Biochemist: Our target is a SPOR domain-containing protein from Alphaproteobacteria, possibly just one domain of it: MAAPAPARVTRAPIEPPASGYALVVDGQIKTEFKTKDRALKAARDLKTSFPMLQVKIFNAEEKRNEKIELAEA

The starting binder is an antibody Fv: VH: EVQLVESGGGLVQPGGSLRLSCAASGFTVSSYGMHWVRQAPGKGLEWVGALDSDGDEYYNSNLKSRFTISRDTSKNTVYLQMNSLRAEDTAVYYCARSRTPYVPSLIAYWGQGTLVTVSS VL: DIQMTQSPSSLSASVGDRVTITCRASESISMLLSWYQQKPGKAPKLLIYNADYLESGVPSRFSGSGSGTDFTLTISSLQPEDFATYYCKQTLSNPLTFGQGTKVEIK

The predicted pose of the binder on its target:
């Protein structure tokens, strides 16, 4: 009944998506987007609302994370 | 073709135990998020818990002490073990699968459900 | 836990009407919201994910909008087969939570 150990993040048994943009929150893929703009908006919304969350957008085709820049308030 | 077939429902007395099975075909259960969702008669949907591809278990905190989700990959089957059953556990129990392997929390495919009735 | 509150709880409408159902999250869920349709005696069916992405095979009269805490499902021209209960669900955090449902009845 204990939660998984917080220091461990694993995605070992599944293939990453071939295209699109994955929204990753604290090491877990939460959803996929078809366009970069939608993915970045979702990531900015989460980082603004929850500054402590580690939020990444993974570009599956380029196999790299996108830069997420918050608007200054 | 993705298919999910629940079984094991039926009438059980309060305090009893029941194990539900979800036989999957068309995909490997260990590659997806697998969920149990229940619906009491005339009521809405309530998430019971999930087992993700890493084998991590997640439960609705109101239920977790009495329910356990497991799988048997050799049989391509997911189970819900329910203990200390109460009248309020009476519901149709659905097995469900995530839309893709990569997004375990996005439920897309559902079985037709199995009815559990907890009654004296 | 993130609570999802739907409005209205039920409605009656005529064929051809535009129907709007709202879903409010107790805290921001960004665009991590899905909509399900459940007809009597049947399992739920995914209609929309990511707030406004239409699932394959779902008629184009269904659409979704919103982000953050306020979301809307719209049926642009209600058809007799749209008699069902509709549920929103957040996918940001466990436990996954559904709205209480909106029952749509055809007059």

Where is the site?

Structural biologist: It spans the target's Val9 to Pro17 loop, strand residues Leu23 and Gln28 to Phe33, and a helical face from Arg38 to Ser49, followed by Phe50. Every structure and outcome here is computed, not measured. Binder residues carry H: or L: for heavy or light chain, numbered sequentially along each; target residues have no prefix. The starting Fv has no reliable pose, so its contacts are unknown.

Biochemist: Should L:Ser30Thr + L:Leu32Tyr + L:Tyr53Asn, in CDR-L1 and CDR-L2, go into affinity maturation?

Structural biologist: No; they seem to undermine predicted binding. The pose remains uncertain, so no contact explains why.

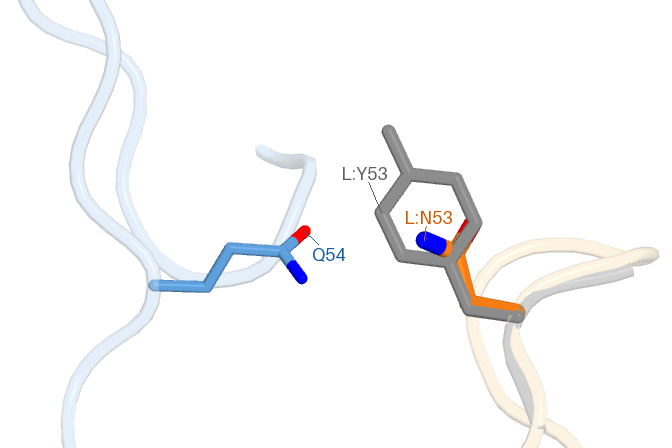
L:Tyr53Asn near target Gln54, with the old binder laid onto the new pose, the old side chain gray, the new orange and target residues blue. Here and below, any dashes link polar atoms that lie close in one sampled model; the text goes by what most predictions agree on, which may be fewer bonds.

Biochemist: Give me a call on H:Tyr102His + L:Leu32Met, in CDR-H3 and CDR-L1: keep, cut, or indifferent?

Structural biologist: Indifferent; computed binding is about flat, still without a dependable pose. We stay with the start.

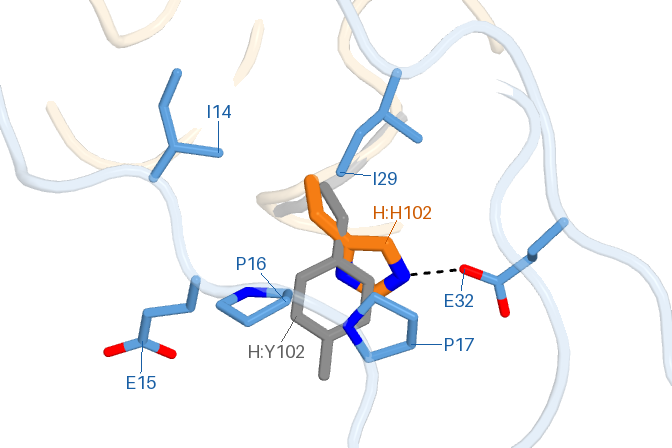
H:Tyr102His beside target Ile14 to Pro17, Ile29 and Glu32.

Biochemist: How does L:Ser30Trp + L:Leu92Gln + L:Ser93Asn, in CDR-L1 and CDR-L3, stack up against the start?

Structural biologist: Behind it in predicted binding, with its placement unresolved.

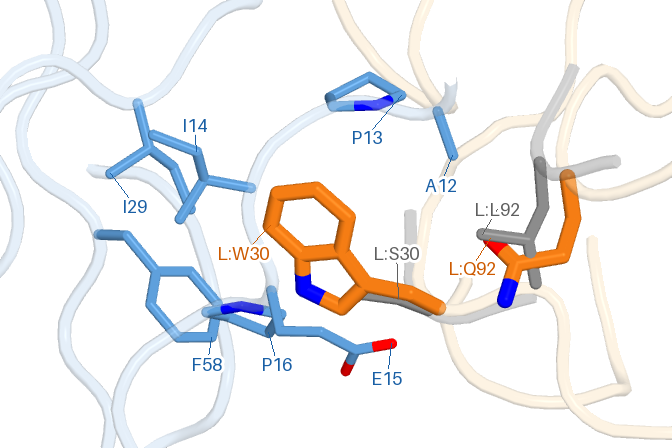
L:Ser30Trp + L:Leu92Gln near target Ala12 to Pro16, with the old binder overlaid on the new pose.

Biochemist: True or false: L:Ser30Tyr + L:Asp52Ser, adding a ring to CDR-L1 and removing a CDR-L2 charge, weakens binding.

Structural biologist: True, as modelled. There is no trustworthy interface to interpret.

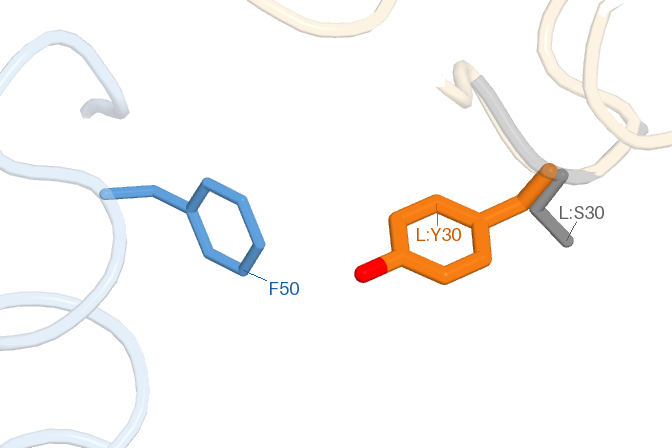
L:Ser30Tyr near target Phe50, with the old binder overlaid on the new pose.

Biochemist: Should L:Ser30Gly + L:Ser93Thr, in CDR-L1 and CDR-L3, go forward?

Structural biologist: No; expected binding drops, and the pose stays unsettled. Small and large replacements of L:Ser30 have now fared poorly, though always alongside other mutations.

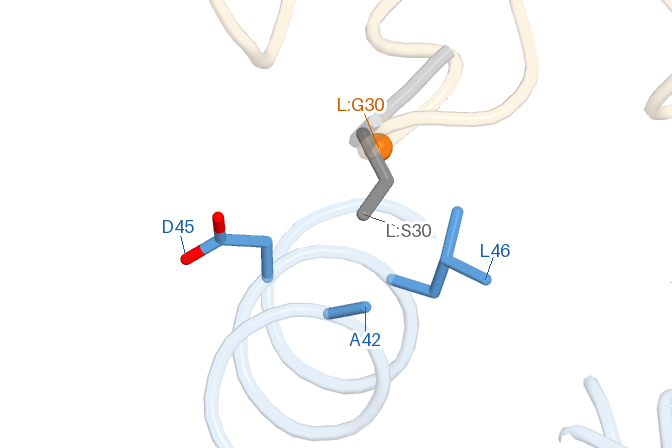
L:Ser30Gly beside target Ala42, Asp45 and Leu46.

Biochemist: Keep or cut L:Asn50Lys + L:Ser93Val, which adds a positive charge to CDR-L2 and removes a CDR-L3 hydroxyl?

Structural biologist: Cut; predicted binding worsens. Without a credible pose, the cause is open.

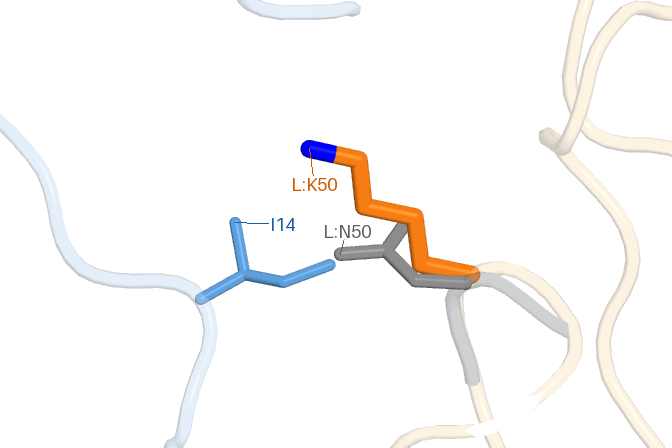
L:Asn50Lys near target Ile14, with the old binder overlaid on the new pose.

Biochemist: How does H:Pro101Ser + L:Tyr53Phe, in CDR-H3 and CDR-L2, compare with the start?

Structural biologist: Roughly level in the predictions, so it isn't adopted. Removing proline's constraint and tyrosine's hydroxyl leaves the placement uncertain.

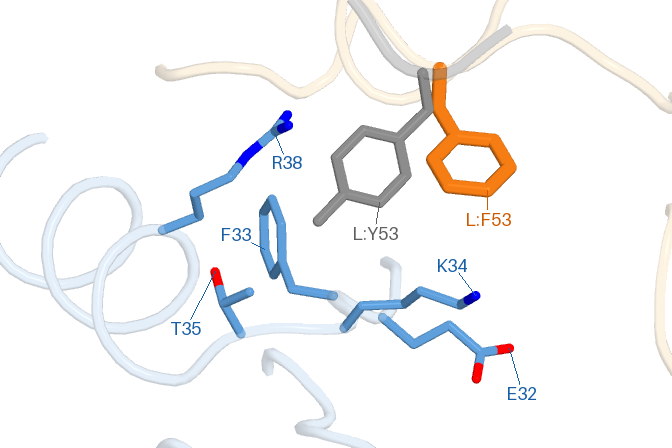
L:Tyr53Phe beside target Glu32 to Thr35 and Arg38.

Biochemist: True or false: H:Val103Phe + L:Asp52Leu, adding hydrophobic bulk to CDR-H3 and CDR-L2, makes a weaker binder.

Structural biologist: True, it is predicted to be weaker, again with no contacts I can rely on.

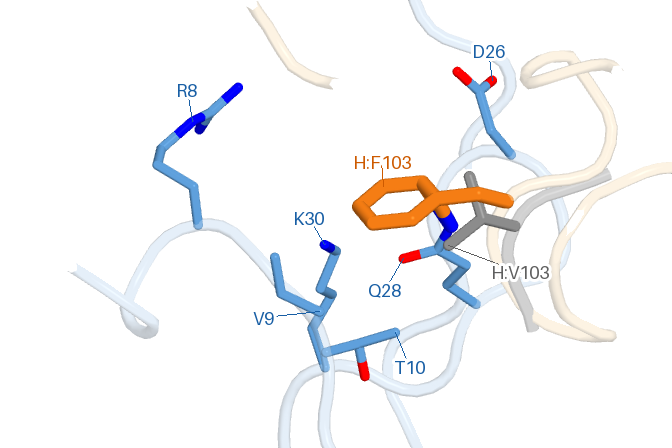
H:Val103Phe near target Arg8 to Thr10, Asp26, Gln28 and Lys30, with the old binder overlaid on the new pose.

Biochemist: Should H:Asp52Trp + H:Asp54Asn + H:Tyr102Thr, in CDR-H2 and CDR-H3, go forward?

Structural biologist: Yes; predicted binding improves greatly, making this the best design so far, and a well-defined pose appears. H:Trp52 and H:Asn54 rest against Ile14, while the H:Asn54 backbone hydrogen-bonds to Arg11 and the Ala12 backbone. H:Thr102 bonds to the Glu15 backbone and nestles against Pro16, Pro17, Ile29 and Glu32. Shedding two carboxylates beside hydrophobic Ile14 may help, as may threonine's compactness, but the credit can't be divided.

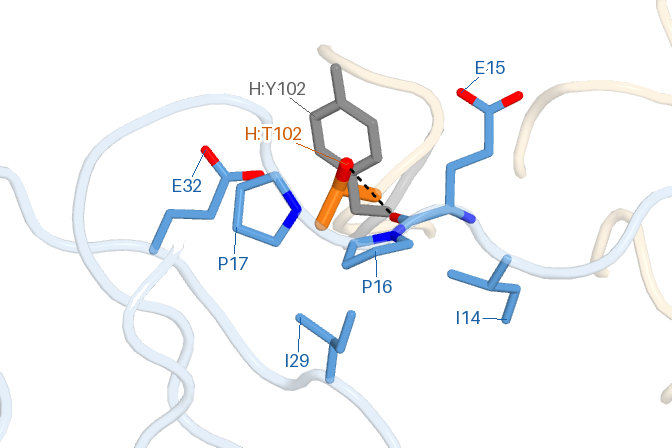
H:Tyr102Thr beside target Ile14 to Pro17, Ile29 and Glu32.

Biochemist: In that design, H:Tyr58 of CDR-H2 hydrogen-bonds to Gln28, and L:Glu27 of CDR-L1 grazes Phe50. Your call on H:Tyr58Thr + L:Glu27Tyr?

Structural biologist: Cut; computed binding worsens sharply. H:Thr58 makes no lasting contact, L:Tyr27 only grazes Phe50, and H:Ser53 loses its hydrogen bonds and packing with Ala12. Threonine is probably too short to reach Gln28.

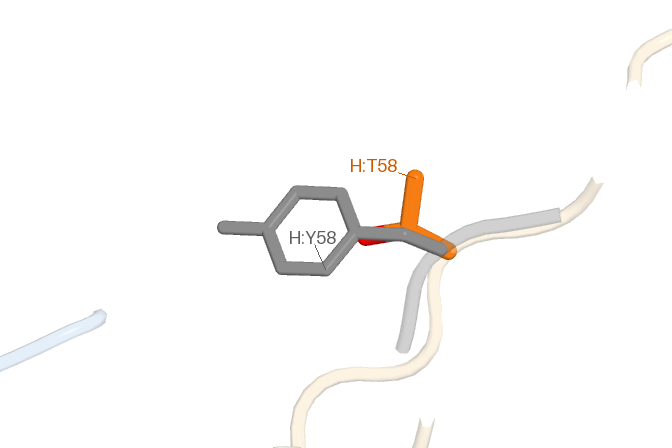
H:Tyr58Thr, with the old binder overlaid on the new pose and no target residue close enough to draw.

Biochemist: H:Asn54 holds Arg11, Ala12 and Ile14, while H:Pro101 just brushes Ile14. How does H:Asn54Trp + H:Pro101Val stack up against the best design so far?

Structural biologist: Behind it, as modelled. H:Trp54 lies against Arg11, Ile14 and Gln28, and H:Val101 still brushes Ile14. But the backbone hydrogen bonds at H:54 vanish, along with H:Ser53's hold on Ala12. Added bulk seems a poor substitute for backbone pairing here.

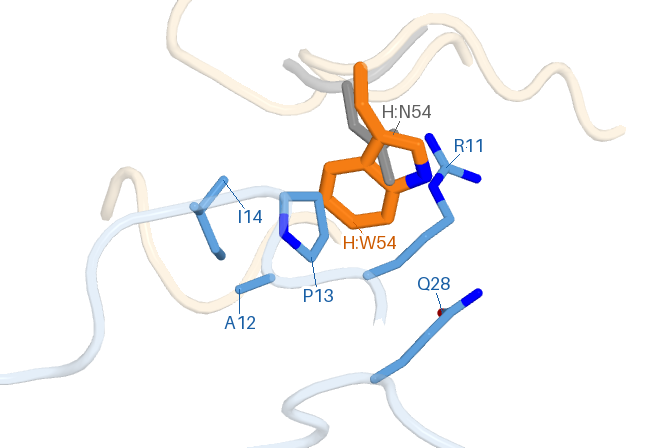
H:Asn54Trp beside target Arg11 to Ile14 and Gln28.

Biochemist: H:Tyr58 bonds to Gln28, and L:Asp52 forms a salt bridge with Arg38. True or false: H:Tyr58Gly + L:Asp52Asn weakens binding.

Structural biologist: True; it is predicted to be far weaker, and the pose becomes unreliable. Glycine has no side chain to offer Gln28, and neutral asparagine can't form a salt bridge. Either loss could matter.

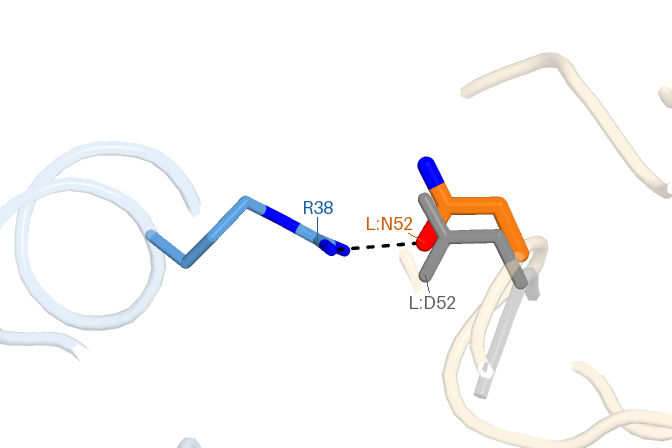
L:Asp52Asn beside target Arg38.

Biochemist: H:Asp56 in CDR-H2 has no stable contact, while L:Met31 in CDR-L1 lies against Phe33, Arg38, Lys41 and Ala42. Should H:Asp56Arg + L:Met31Leu go forward?

Structural biologist: Yes; the pair boosts predicted binding and gives the best design so far. H:Arg56 only skims Gln28, and L:Leu31 retains Phe33, Lys41 and Ala42. Less flexible leucine may suit this patch between strand and helix, though the charge reversal could also contribute.

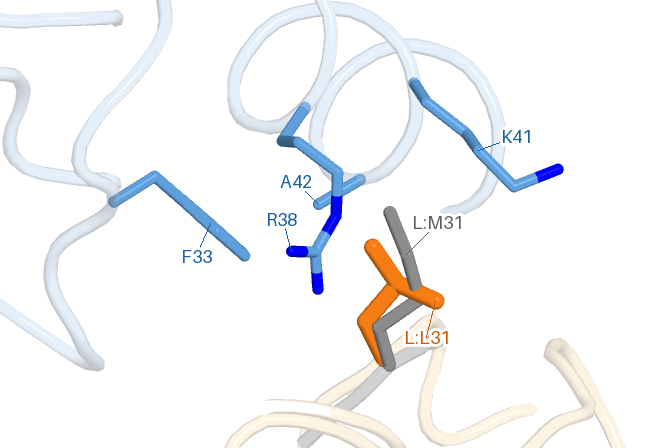
L:Met31Leu beside target Phe33, Arg38, Lys41 and Ala42.

Biochemist: H:Ser30 in CDR-H1 brushes Val9 and Ala12, H:Val103 sits against Thr31 and Glu32, and L:Ser28 in CDR-L1 meets Phe50. Keep or cut H:Ser30Gly + H:Val103Leu + L:Ser28Tyr?

Structural biologist: Cut; expected binding falls steeply. H:Gly30 brushes Ala12, H:Leu103 keeps the same partners, and L:Tyr28 spreads over Asp45, Leu46, Ser49 and Phe50. Meanwhile L:Ser30 loses its bond to the Ala42 backbone and its contact with Leu46, and L:Leu31 loses Lys41. The tyrosine may push its neighbours off the helix, although this variant doesn't isolate it.

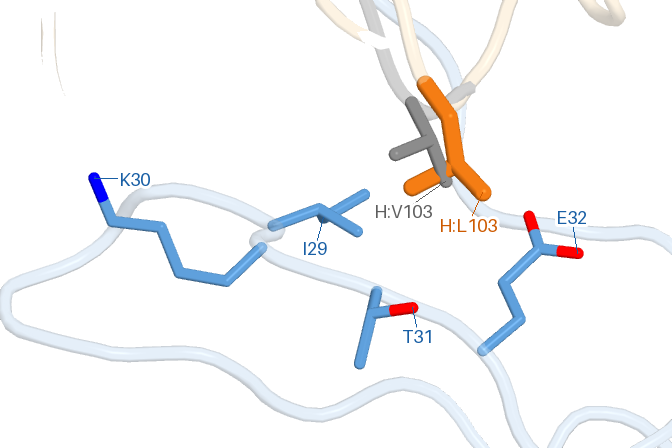
H:Val103Leu beside target Ile29 to Glu32.

Biochemist: L:Ile29 in CDR-L1 makes no persistent contact, while L:Tyr53 leans on Lys34 and hydrogen-bonds to its backbone. How does L:Ile29Val + L:Tyr53Glu compare with the best design so far?

Structural biologist: Ahead in predicted binding, so both mutations carry forward. L:Val29 also stays off the target, L:Glu53 lightly touches Glu32, Phe33 and Arg38, and H:Thr102 gains a hydrogen bond to Glu32. Glutamate may complement Arg38's charge, or valine may adjust the loop; these contacts don't settle it.

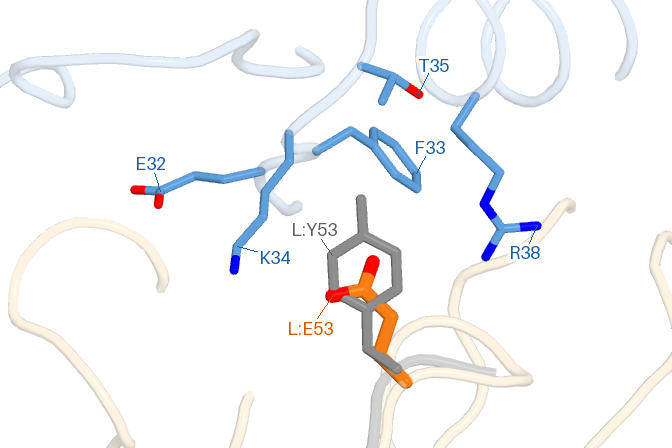
L:Tyr53Glu beside target Glu32 to Thr35 and Arg38.

Biochemist: H:Glu57 in CDR-H2 has no regular target partner, and L:Thr91 in CDR-L3 grazes Lys30. True or false: H:Glu57Thr + L:Thr91Asp weakens binding.

Structural biologist: False; computed binding barely shifts, and the pair isn't adopted. H:Thr57 stays unengaged, and L:Asp91 grazes Lys30 without a salt bridge. L:Glu27's packing against Phe50 and H:Tyr58's bond to Gln28 disappear, so that bond alone may not explain the earlier H:Tyr58 results.

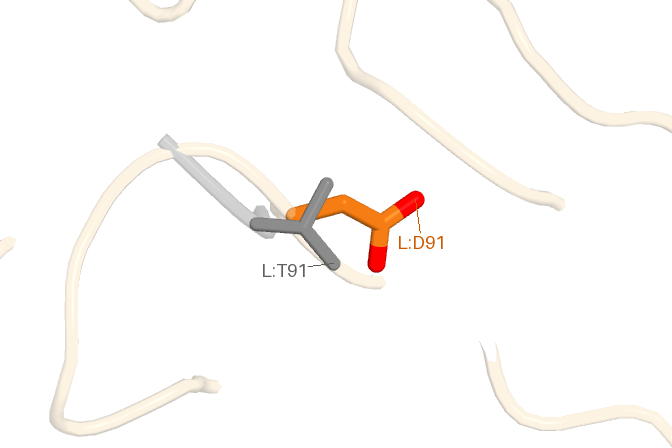
L:Thr91Asp, with no target residue close enough to draw.

Biochemist: H:Ser105 in CDR-H3 skims Lys30, and L:Glu53 skims Glu32, Phe33 and Arg38. Should H:Ser105Leu + L:Glu53Leu go forward?

Structural biologist: No; they badly undermine predicted binding. H:Leu105 presses against Lys30, L:Leu53 has no lasting contact, and L:Leu31 loses Lys41. Crowding a lysine with a hydrophobic group could be costly, as could removing an acid near Arg38.

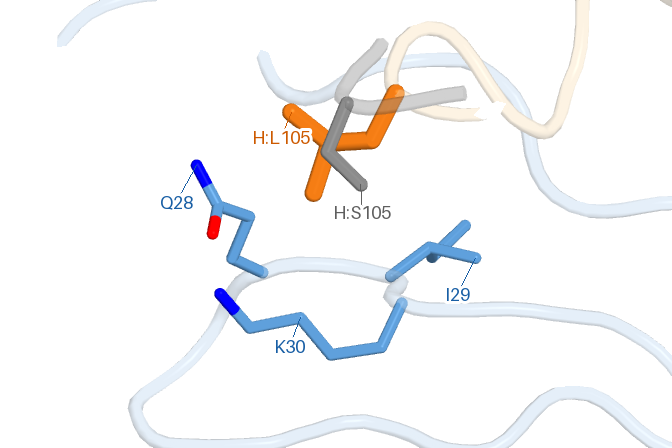
H:Ser105Leu beside target Gln28, Ile29 and Lys30.

Biochemist: In CDR-L1, L:Leu31 covers Phe33, Lys41 and Ala42, and L:Leu32 covers Leu23, Lys30 and Thr31. Your call on L:Leu31Gln + L:Leu32Asp?

Structural biologist: Cut; modelled binding is far worse, and no dependable pose remains. Polar side chains probably give up water here for little return against Leu23, Phe33 and Ala42.

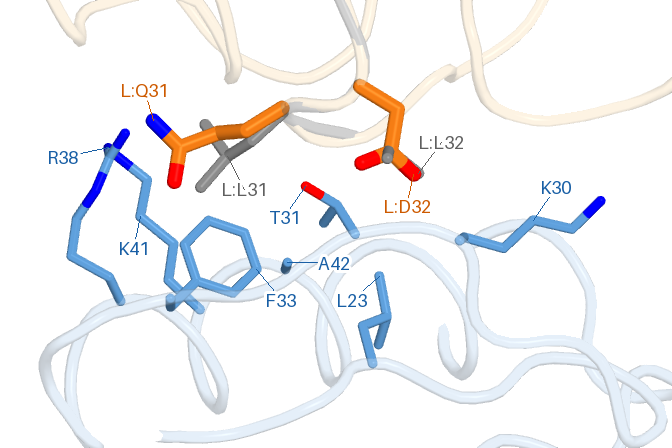
L:Leu31Gln + L:Leu32Asp laid onto the earlier design's pose, near target Leu23, Lys30, Thr31, Phe33, Lys41 and Ala42.

Biochemist: Which design is best overall?

Structural biologist: The one carrying H:Asp52Trp + H:Asp54Asn + H:Asp56Arg + H:Tyr102Thr + L:Ile29Val + L:Met31Leu + L:Tyr53Glu, with a confidently modelled interface and far better predicted binding than the start: VH: EVQLVESGGGLVQPGGSLRLSCAASGFTVSSYGMHWVRQAPGKGLEWVGALWSNGREYYNSNLKSRFTISRDTSKNTVYLQMNSLRAEDTAVYYCARSRTPTVPSLIAYWGQGTLVTVSS VL: DIQMTQSPSSLSASVGDRVTITCRASESVSLLLSWYQQKPGKAPKLLIYNADELESGVPSRFSGSGSGTDFTLTISSLQPEDFATYYCKQTLSNPLTFGQGTKVEIK

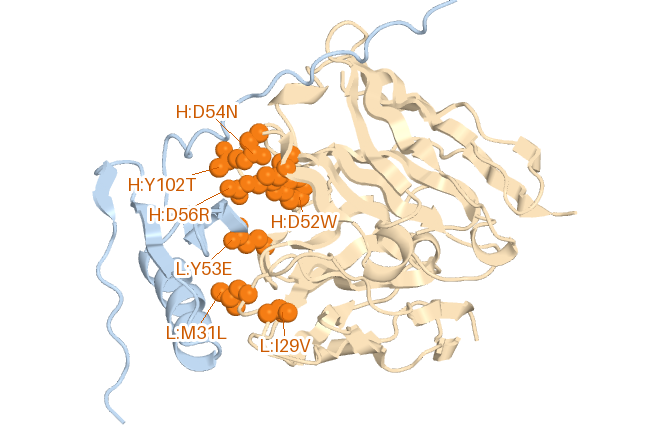
The final complex, with the target pale blue, the binder pale orange and side chains that differ from the start as orange spheres.

Biochemist: What does this target want from a binder?

Structural biologist: Along its loop, the predictions favor backbone pairing of H:Ser53 and H:Asn54 with Ala12, supported by framework H:Arg71 and H:Thr73 at Thr10. They favor neutral residues at H:52 and H:54, with H:Trp52 now against Gln28 alongside H:Tyr58. Compact H:Thr102 links Pro17 and Glu32, while H:Val103 covers Thr31 and Glu32.

On the light chain, they favor hydrophobic L:Leu31, L:Leu32 and L:Leu92 against Phe33, Leu23 and Leu46, and small, polar L:Ser28 and L:Ser30 bonding to the helix. L:Asn50 bonds to the strand, and acidic L:Asp52 pairs with Arg38.

They disfavor bulk at H:54 or L:28, polar replacements for the CDR-L1 leucines, shortening H:Tyr58, neutralizing L:Asp52, and leucines at H:105 and L:53. Every variant combines mutations, so each single-position preference remains an inference.